Client: A methionine sits in a surface loop of my target, dCTP deaminase, with prolines and isoleucines nearby. What makes a better binder for that site?
The target sequence: MSILTRDEILNEIRQGNIKIEPFALEQVGPASVDLHLSNEFRIFKNIRRVVEIRENANYEDITEKIKIDDHLILMPGEMVLGITIEKITLSPSICGWLEGRSRFARLGLLVHISTSFMQPGISNKQCLEIINFSPMPIALHPGTAICQFIFQKTLGEAIYEGRFKEQNEDSF
The starting design, a 71-residue minibinder: DAERDLRRAHRALERIGGPPAARVFFQRSPFDGGRLYAYLNVYENPKADEPEYRRALRELRRALRRFQRSQ

A model of the two together, with the target as the first chain:
């Protein structure tokens, strides 16, 4: 039930209870792992209708996928969906938390809205709800260490079987 | 005028590469006397290696710089 520090994260990777693909040792901080922004995004369409929040709501209907090779400028108040380069696989005994980095948050950049908790048993890349809350345009650069992942041991075991269990750049 | 030229260059690129190839958008600065800025996002495109597409993209970037100078 404790948050894993660096040595414990590395131990769980060695034991196969955490898998990070791709992985480099310099990503591991004192109690977190930095994750990198990919070049794949979903931008919101200019749709003249009310989006209904119901169980069958589908973000894919109001967004379109794009790739970039340089940078993506977000205007003040603009939101995009991004996705991490790294795929994270969690055993039934480990959950996780996605957090922004204070360096970027102090510039007005949000990298998730309200869904930072990651269930045990996921094997996916992390979709990011990226918002520019500053009065200035912000440039996003693929390859930036945009967020961090925090690992925690569960009491008992569980396996997530929901829609995003195996999300990747092709399916998000 | 410079805005019309910028929009025309954007449409020319989209015609060659198919949408979406790029997005041009505008903002009046809240800090700098309301100066109008233009910004450009360029997306990967199947035609990116074709000379006509590369030329159209260069023209779009030039039109952006001319627009910005005119403001």

Consultant: That is the target's Met75. The binder lays two strands against the site, with Phe25, Gln27 and Tyr39 on the methionine. All structures and outcomes here are in silico predictions, based on how a model rates the interface, and none is measured. Each step is compared with the incumbent, the best design so far.

Client: The first mutation is Glu44Arg. This binder loop glutamate hydrogen-bonds to the target's Asn39 and rests against Lys67, pairing with its backbone.

Consultant: Predicted affinity rises sharply, making this the incumbent. Arg44 keeps the backbone bond and forms a salt bridge with the target's Asp69, which probably outweighs the like charge of Lys67. The binder's Arg23 also moves from the target's Glu78 to Glu64, Ile43 and the Phe44 backbone.

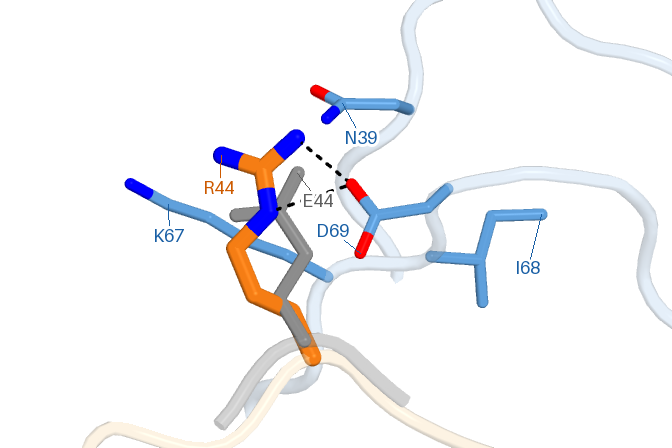
Glu44Arg beside Lys67 and Asp69, with the old side chain gray, the new one orange and target residues blue. Only one of the repeated predictions is pictured each time, with dashes for its possible hydrogen bonds; only those that persist from model to model count as bonds in the text.

Client: What about Gln27Arg with Asn41Asp? Gln27 lies on the target's Met75, Pro76 and Pro137 and hydrogen-bonds to the Pro135 backbone. Asn41 touches Leu72 and Ile73, bonding to the latter's backbone.

Consultant: The pair scores far below the incumbent. The model cannot place the binder reliably, so there are no contacts to read. Two new charges against largely nonpolar surface may be costly, but their effects cannot be separated.

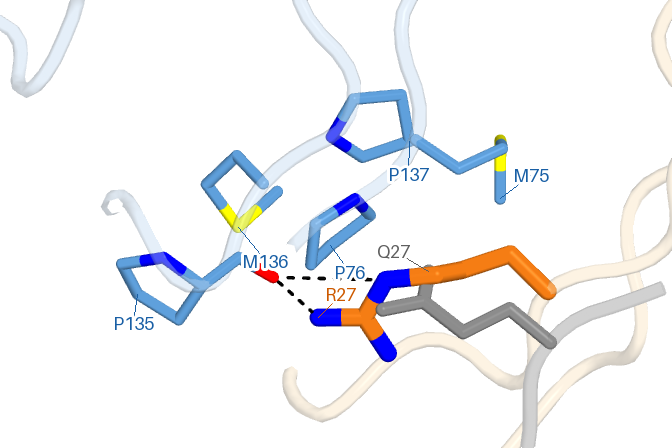
Gln27Arg with the target's Met75, Pro76 and Pro135 to Pro137.

Client: Next come Arg23Asn and Arg44Thr, replacing the arginines that reach the target's Glu64 and Asp69, respectively.

Consultant: The modelled interface deteriorates. Asn23 only grazes the target's Ile43, while Thr44 keeps the backbone bond to Lys67 and touches Ile68. Both salt bridges are gone, a plausible cause.

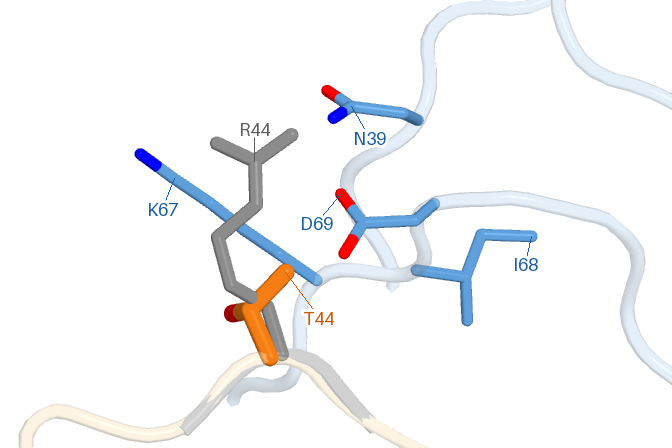
Arg44Thr with the target's Lys67, Ile68 and Asp69.

Client: And Pro20Leu with Gln27Trp? The binder's Pro20 rests on the target's Glu64, and Gln27 covers Met75 and neighbouring prolines.

Consultant: Together they are predicted to strengthen binding, and both are carried forward. Leu20 still touches Glu64, though Arg23 loses its salt bridge there. Trp27 gives up the hydrogen bond but spans the target's Met75, Pro76, Met136 and Pro137, and the binder's Phe31 also reaches Met136. A broad ring should suit methionines and prolines, although this step doesn't isolate its share.

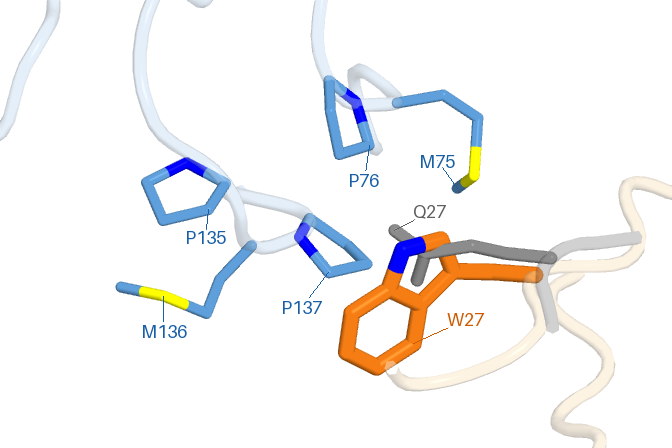
Gln27Trp with the target's Met75, Pro76, Met136 and Pro137.

Client: How do Leu20Tyr and Asn41Val fare? Leu20 contacts the target's Glu64, and Asn41 holds the Ile73 backbone.

Consultant: That variant ranks far worse, and no dependable binding pose emerges. Valine has no side-chain group for hydrogen bonding, which might matter here, but the bulkier tyrosine could also contribute.

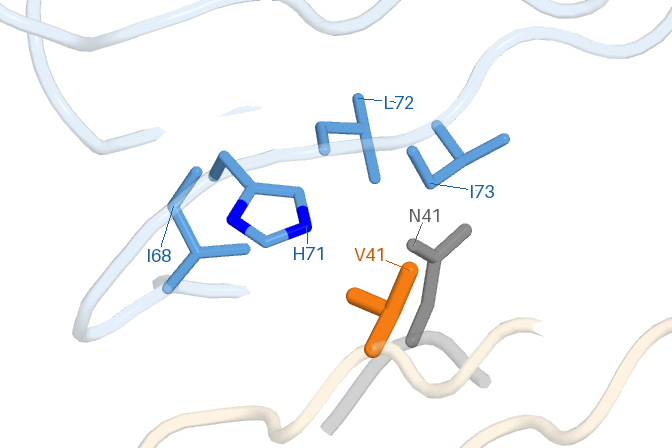
Asn41Val with the target's His71, Leu72 and Ile73.

Client: Suppose we take Leu20Phe and Arg44Gln, changing the contact with the target's Glu64 and the salt bridge to Asp69.

Consultant: Predicted affinity stays about level, so the incumbent remains. Phe20 touches the target's Ile43 as well as Glu64. Gln44 keeps the Lys67 backbone bond and hydrogen-bonds to Asp69. A neutral donor may therefore serve here, unless the phenylalanine is masking a loss.

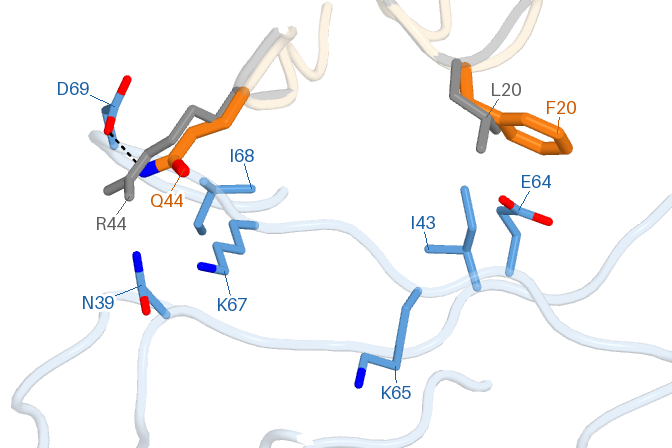
Arg44Gln and Leu20Phe with the target's Ile43, Glu64, Lys67 and Asp69.

Client: What does Arg23Tyr do alone? The arginine now leans on the target's Ile43 and hydrogen-bonds to the Phe44 backbone.

Consultant: It is predicted to weaken binding. Tyr23 finds no lasting contact with the target. A rigid ring probably cannot reach polar partners the way arginine's long, flexible chain does.

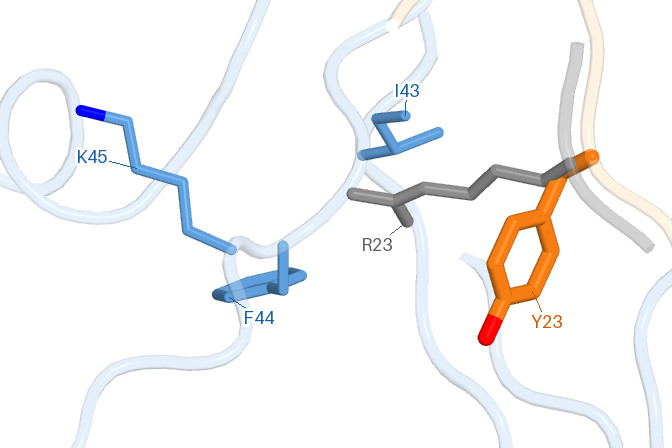
Arg23Tyr with the target's Ile43, Phe44 and Lys45.

Client: Then Tyr39Trp. This tyrosine, on the binder's second strand, sits against the target's Ile73, Met75 and Pro137.

Consultant: Tryptophan scores below the incumbent. It touches the same residues, while the binder's Arg23 loses its bond to the target's Phe44. The larger ring may shift the fit, but the contacts don't clearly explain the drop.

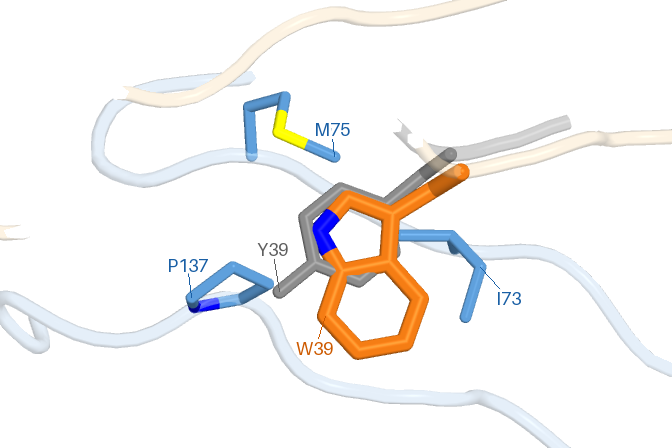
Tyr39Trp with the target's Ile73, Met75 and Pro137.

Client: What of Tyr39Leu with Asn41Arg? Both old residues touch the target's Ile73, with Tyr39 also on Met75 and Pro137, and Asn41 on Leu72.

Consultant: Predicted affinity falls. Leu39 keeps the tyrosine's partners, and Arg41 keeps the Ile73 backbone bond while adding a salt bridge to the target's Glu78. However, Arg41 no longer packs against Ile73, and the binder's Arg23 and Tyr43 both leave the target's Ile43. The new bridge apparently cannot make up for the lost packing.

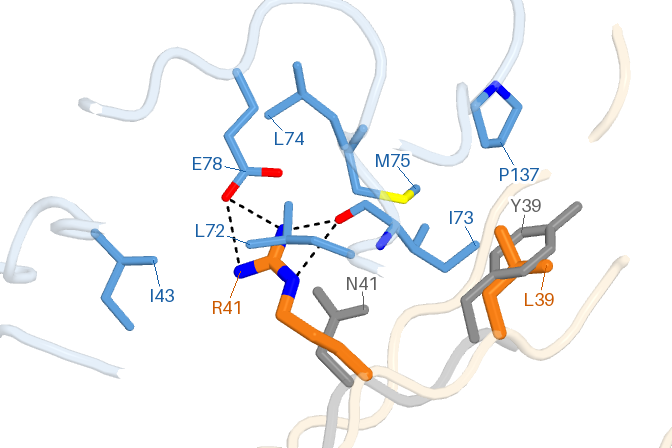
Asn41Arg and Tyr39Leu with the target's Leu72, Ile73, Met75, Glu78 and Pro137.

Client: Consider Tyr39Arg and Tyr43Phe. Tyr39 covers the patch by the target's Met75, while Tyr43 lies against its Ile43, Ile66 and Ile68.

Consultant: The modelled interface deteriorates badly, leaving the binder's placement uncertain. A charge on the nonpolar patch seems a likelier cause than a missing hydroxyl, though Phe43 is never tried alone.

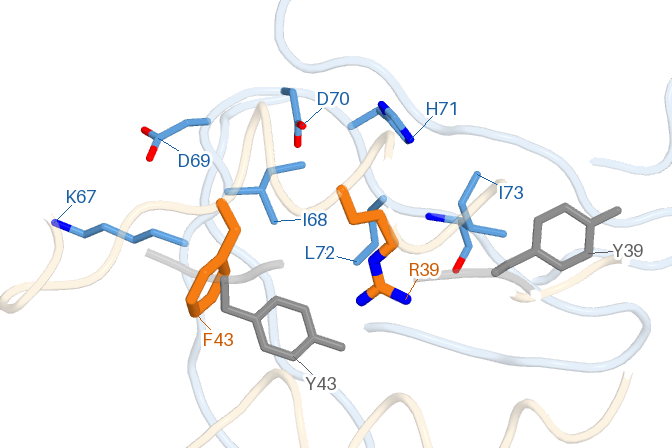
Tyr39Arg and Tyr43Phe, laid onto the earlier design's pose, with the target's Lys67 to Ile73.

Client: How about Tyr43Gln with Arg44Gln? That changes the ring on those target isoleucines and the arginine paired with Asp69.

Consultant: This ranks far worse. Gln43 touches only Ile66, and Gln44 holds Lys67 without reaching Asp69. Since Gln44 is tolerated alongside Phe20, the loss of aromatic cover over the isoleucines is the likelier explanation.

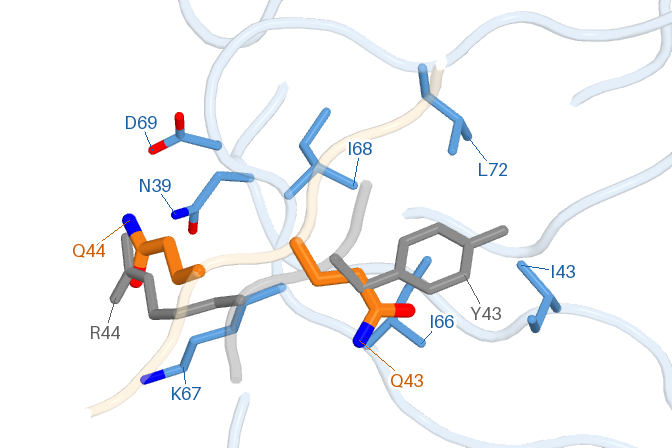
Arg44Gln and Tyr43Gln with the target's Ile43, Ile66, Lys67, Ile68 and Asp69.

Client: And Asn41Pro with Arg44Lys? Asn41 bonds to the target's Ile73 backbone, and Arg44 to the Lys67 backbone and the Asp69 side chain.

Consultant: They are predicted to weaken binding greatly, and the model offers no trustworthy complex. Lysine preserves the charge, whereas proline lacks a backbone NH and tends to disrupt strands. I suspect the proline, but the pair cannot prove it.

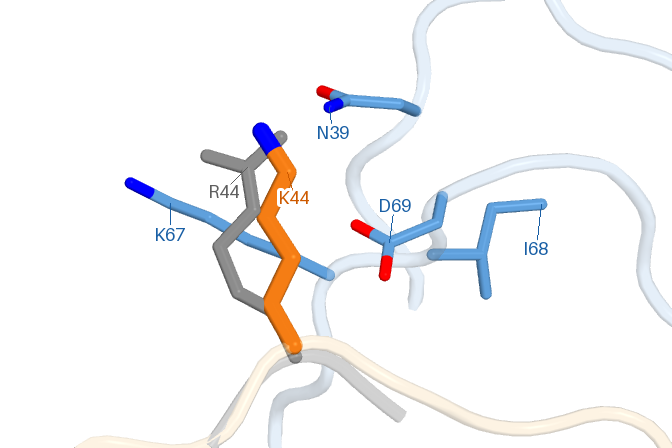
Arg44Lys with the target's Lys67, Ile68 and Asp69.

Client: Next are Arg23Lys and Tyr39His. Arg23 meets the target's Ile43 and Phe44, and Tyr39 meets Ile73, Met75 and Pro137.

Consultant: The variant scores below the incumbent. Lys23 keeps Ile43 but misses the Phe44 backbone, and His39 retains only Ile73. Either loss could matter, and the smaller, more polar ring looks poorly suited to this greasy patch.

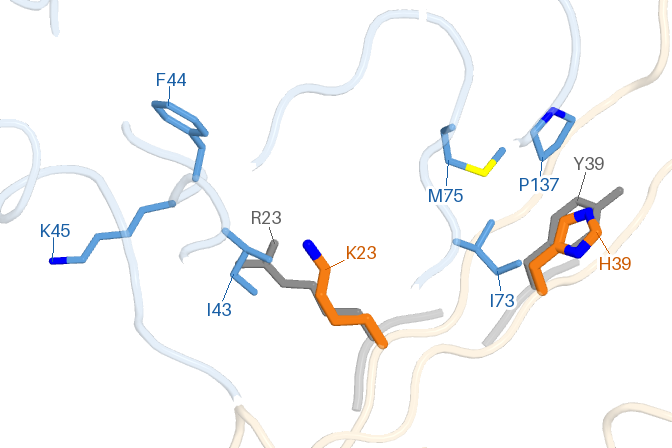
Tyr39His and Arg23Lys with the target's Ile43, Phe44, Ile73, Met75 and Pro137.

Client: What happens with Phe31Met and Asn41Asp? The binder's Phe31 reaches from a loop onto the target's Pro135 and Met136, and Asn41 sits on Leu72 and Ile73.

Consultant: Predicted affinity drops. Asp41 keeps those contacts and adds a hydrogen bond to the target's His71. Met31, though, has no stable partner, and the binder's Tyr39 slips off Met75, so lost nonpolar packing may be the cause. Aspartate at 41 evidently still permits a pose, which casts some suspicion on Arg27 in the earlier pair.

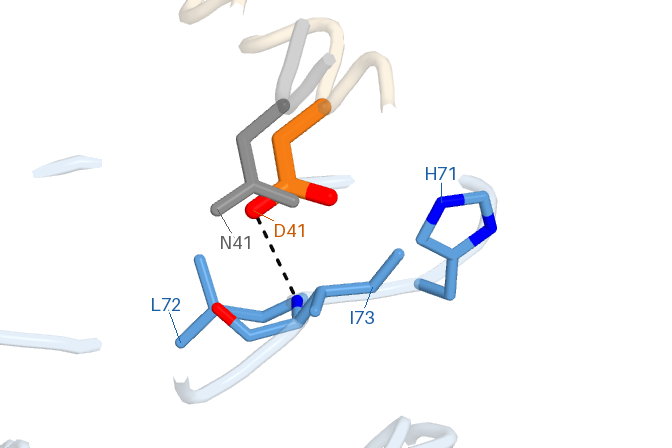
Asn41Asp with the target's His71, Leu72 and Ile73.

Client: What about Tyr39Phe, taking the hydroxyl off the ring that touches the target's Ile73, Met75 and Pro137?

Consultant: It ranks about the same, and the incumbent keeps its tyrosine. Phe39 makes the same contacts, so the hydroxyl appears dispensable. With tryptophan scoring lower, a single six-membered ring seems the best fit among those tried.

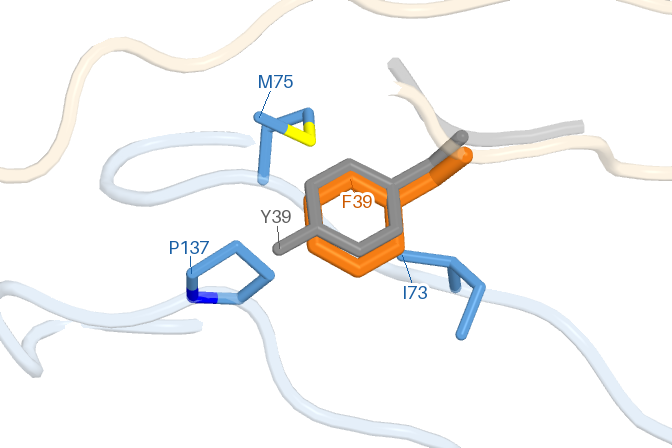
Tyr39Phe with the target's Ile73, Met75 and Pro137.

Client: Take Arg23Tyr together with Asn41Ile. The old residues hydrogen-bond to the target's backbone at Phe44 and Ile73, respectively.

Consultant: Predicted affinity falls steeply, with no convincing docked arrangement. Tyr23 alone costs less, so isoleucine probably adds to the damage. Like valine, it is branched near the backbone and has no polar group to offer.

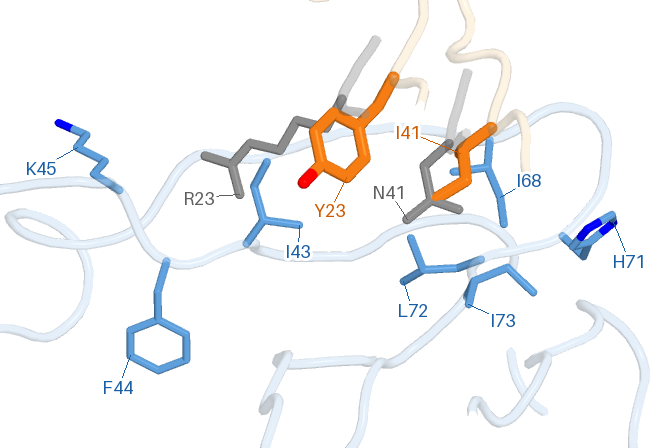
Asn41Ile and Arg23Tyr with the target's Ile43, Phe44, Leu72 and Ile73.

Client: And Arg44Glu, which restores the starting residue where arginine lies against the target's Lys67 and pairs with Asp69?

Consultant: The reversal is predicted to weaken binding. Glu44 keeps the Lys67 backbone bond but loses Asp69, and the binder's Arg23 lets go of the target's Phe44. As in the first step, Asp69 seems to govern the preferred charge more than Lys67 does.

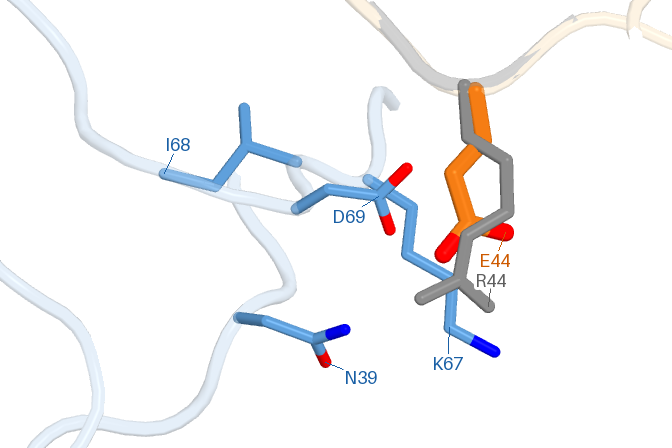
Arg44Glu with the target's Asn39, Lys67 and Asp69.

Client: What about Phe25Asp with Ser29Asn? Both are on the binder's first strand, where Phe25 touches the target's Met75 and Ser29 has no consistent contact.

Consultant: The modelled interface improves, and this becomes the incumbent. Asp25 still touches Met75, and Asn29 just brushes the target's Met136. The binder's Arg23 leaves the target's Ile43 and Phe44 for a salt bridge with Glu78. That rearrangement might help, but the contacts give no clear explanation, and neither mutation can be credited alone.

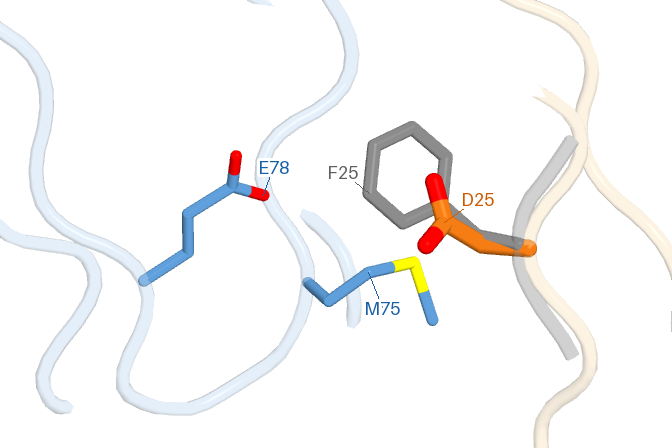
Phe25Asp with the target's Met75 and Glu78.

Client: Which design comes out best overall?

Consultant: That one, carrying Pro20Leu, Phe25Asp, Gln27Trp, Ser29Asn and Glu44Arg. It scores far above the start, and its interface is predicted with confidence.
The final sequence: DAERDLRRAHRALERIGGPLAARVDFWRNPFDGGRLYAYLNVYRNPKADEPEYRRALRELRRALRRFQRSQ

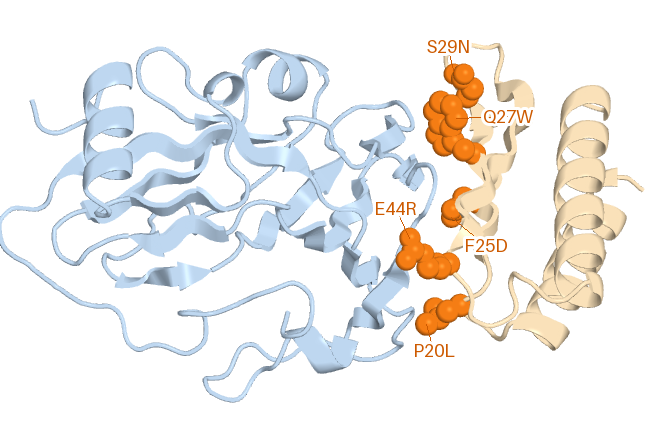
The final complex, with the target pale blue, the binder pale orange and side chains that differ from the start as orange spheres.

Client: So what does this target want from a binder?

Consultant: The predictions favor aromatic cover on its nonpolar patches. Tyrosine or phenylalanine at binder position 39 suits the target's Ile73, Met75 and Pro137. Trp27 and Phe31 extend that cover toward Pro135 and Met136, and Tyr43 lies on the target's isoleucines, though the evidence for these three comes from paired mutations.

Among polar contacts, they favor asparagine at binder position 41, bonded to the Ile73 backbone, and arginine at 44, pairing with the Lys67 backbone and reaching Asp69. Glutamine may also serve at 44. Arginine is preferred at 23, although its partner varies. Position 25 needs no ring, at least alongside Asn29.

The predictions argue against glutamate at 44, tyrosine at 23 and tryptophan at 39, each tried alone. With less certainty, they also argue against valine, isoleucine or proline at 41, arginine at 27 or 39, and trading the ring at 43 for glutamine.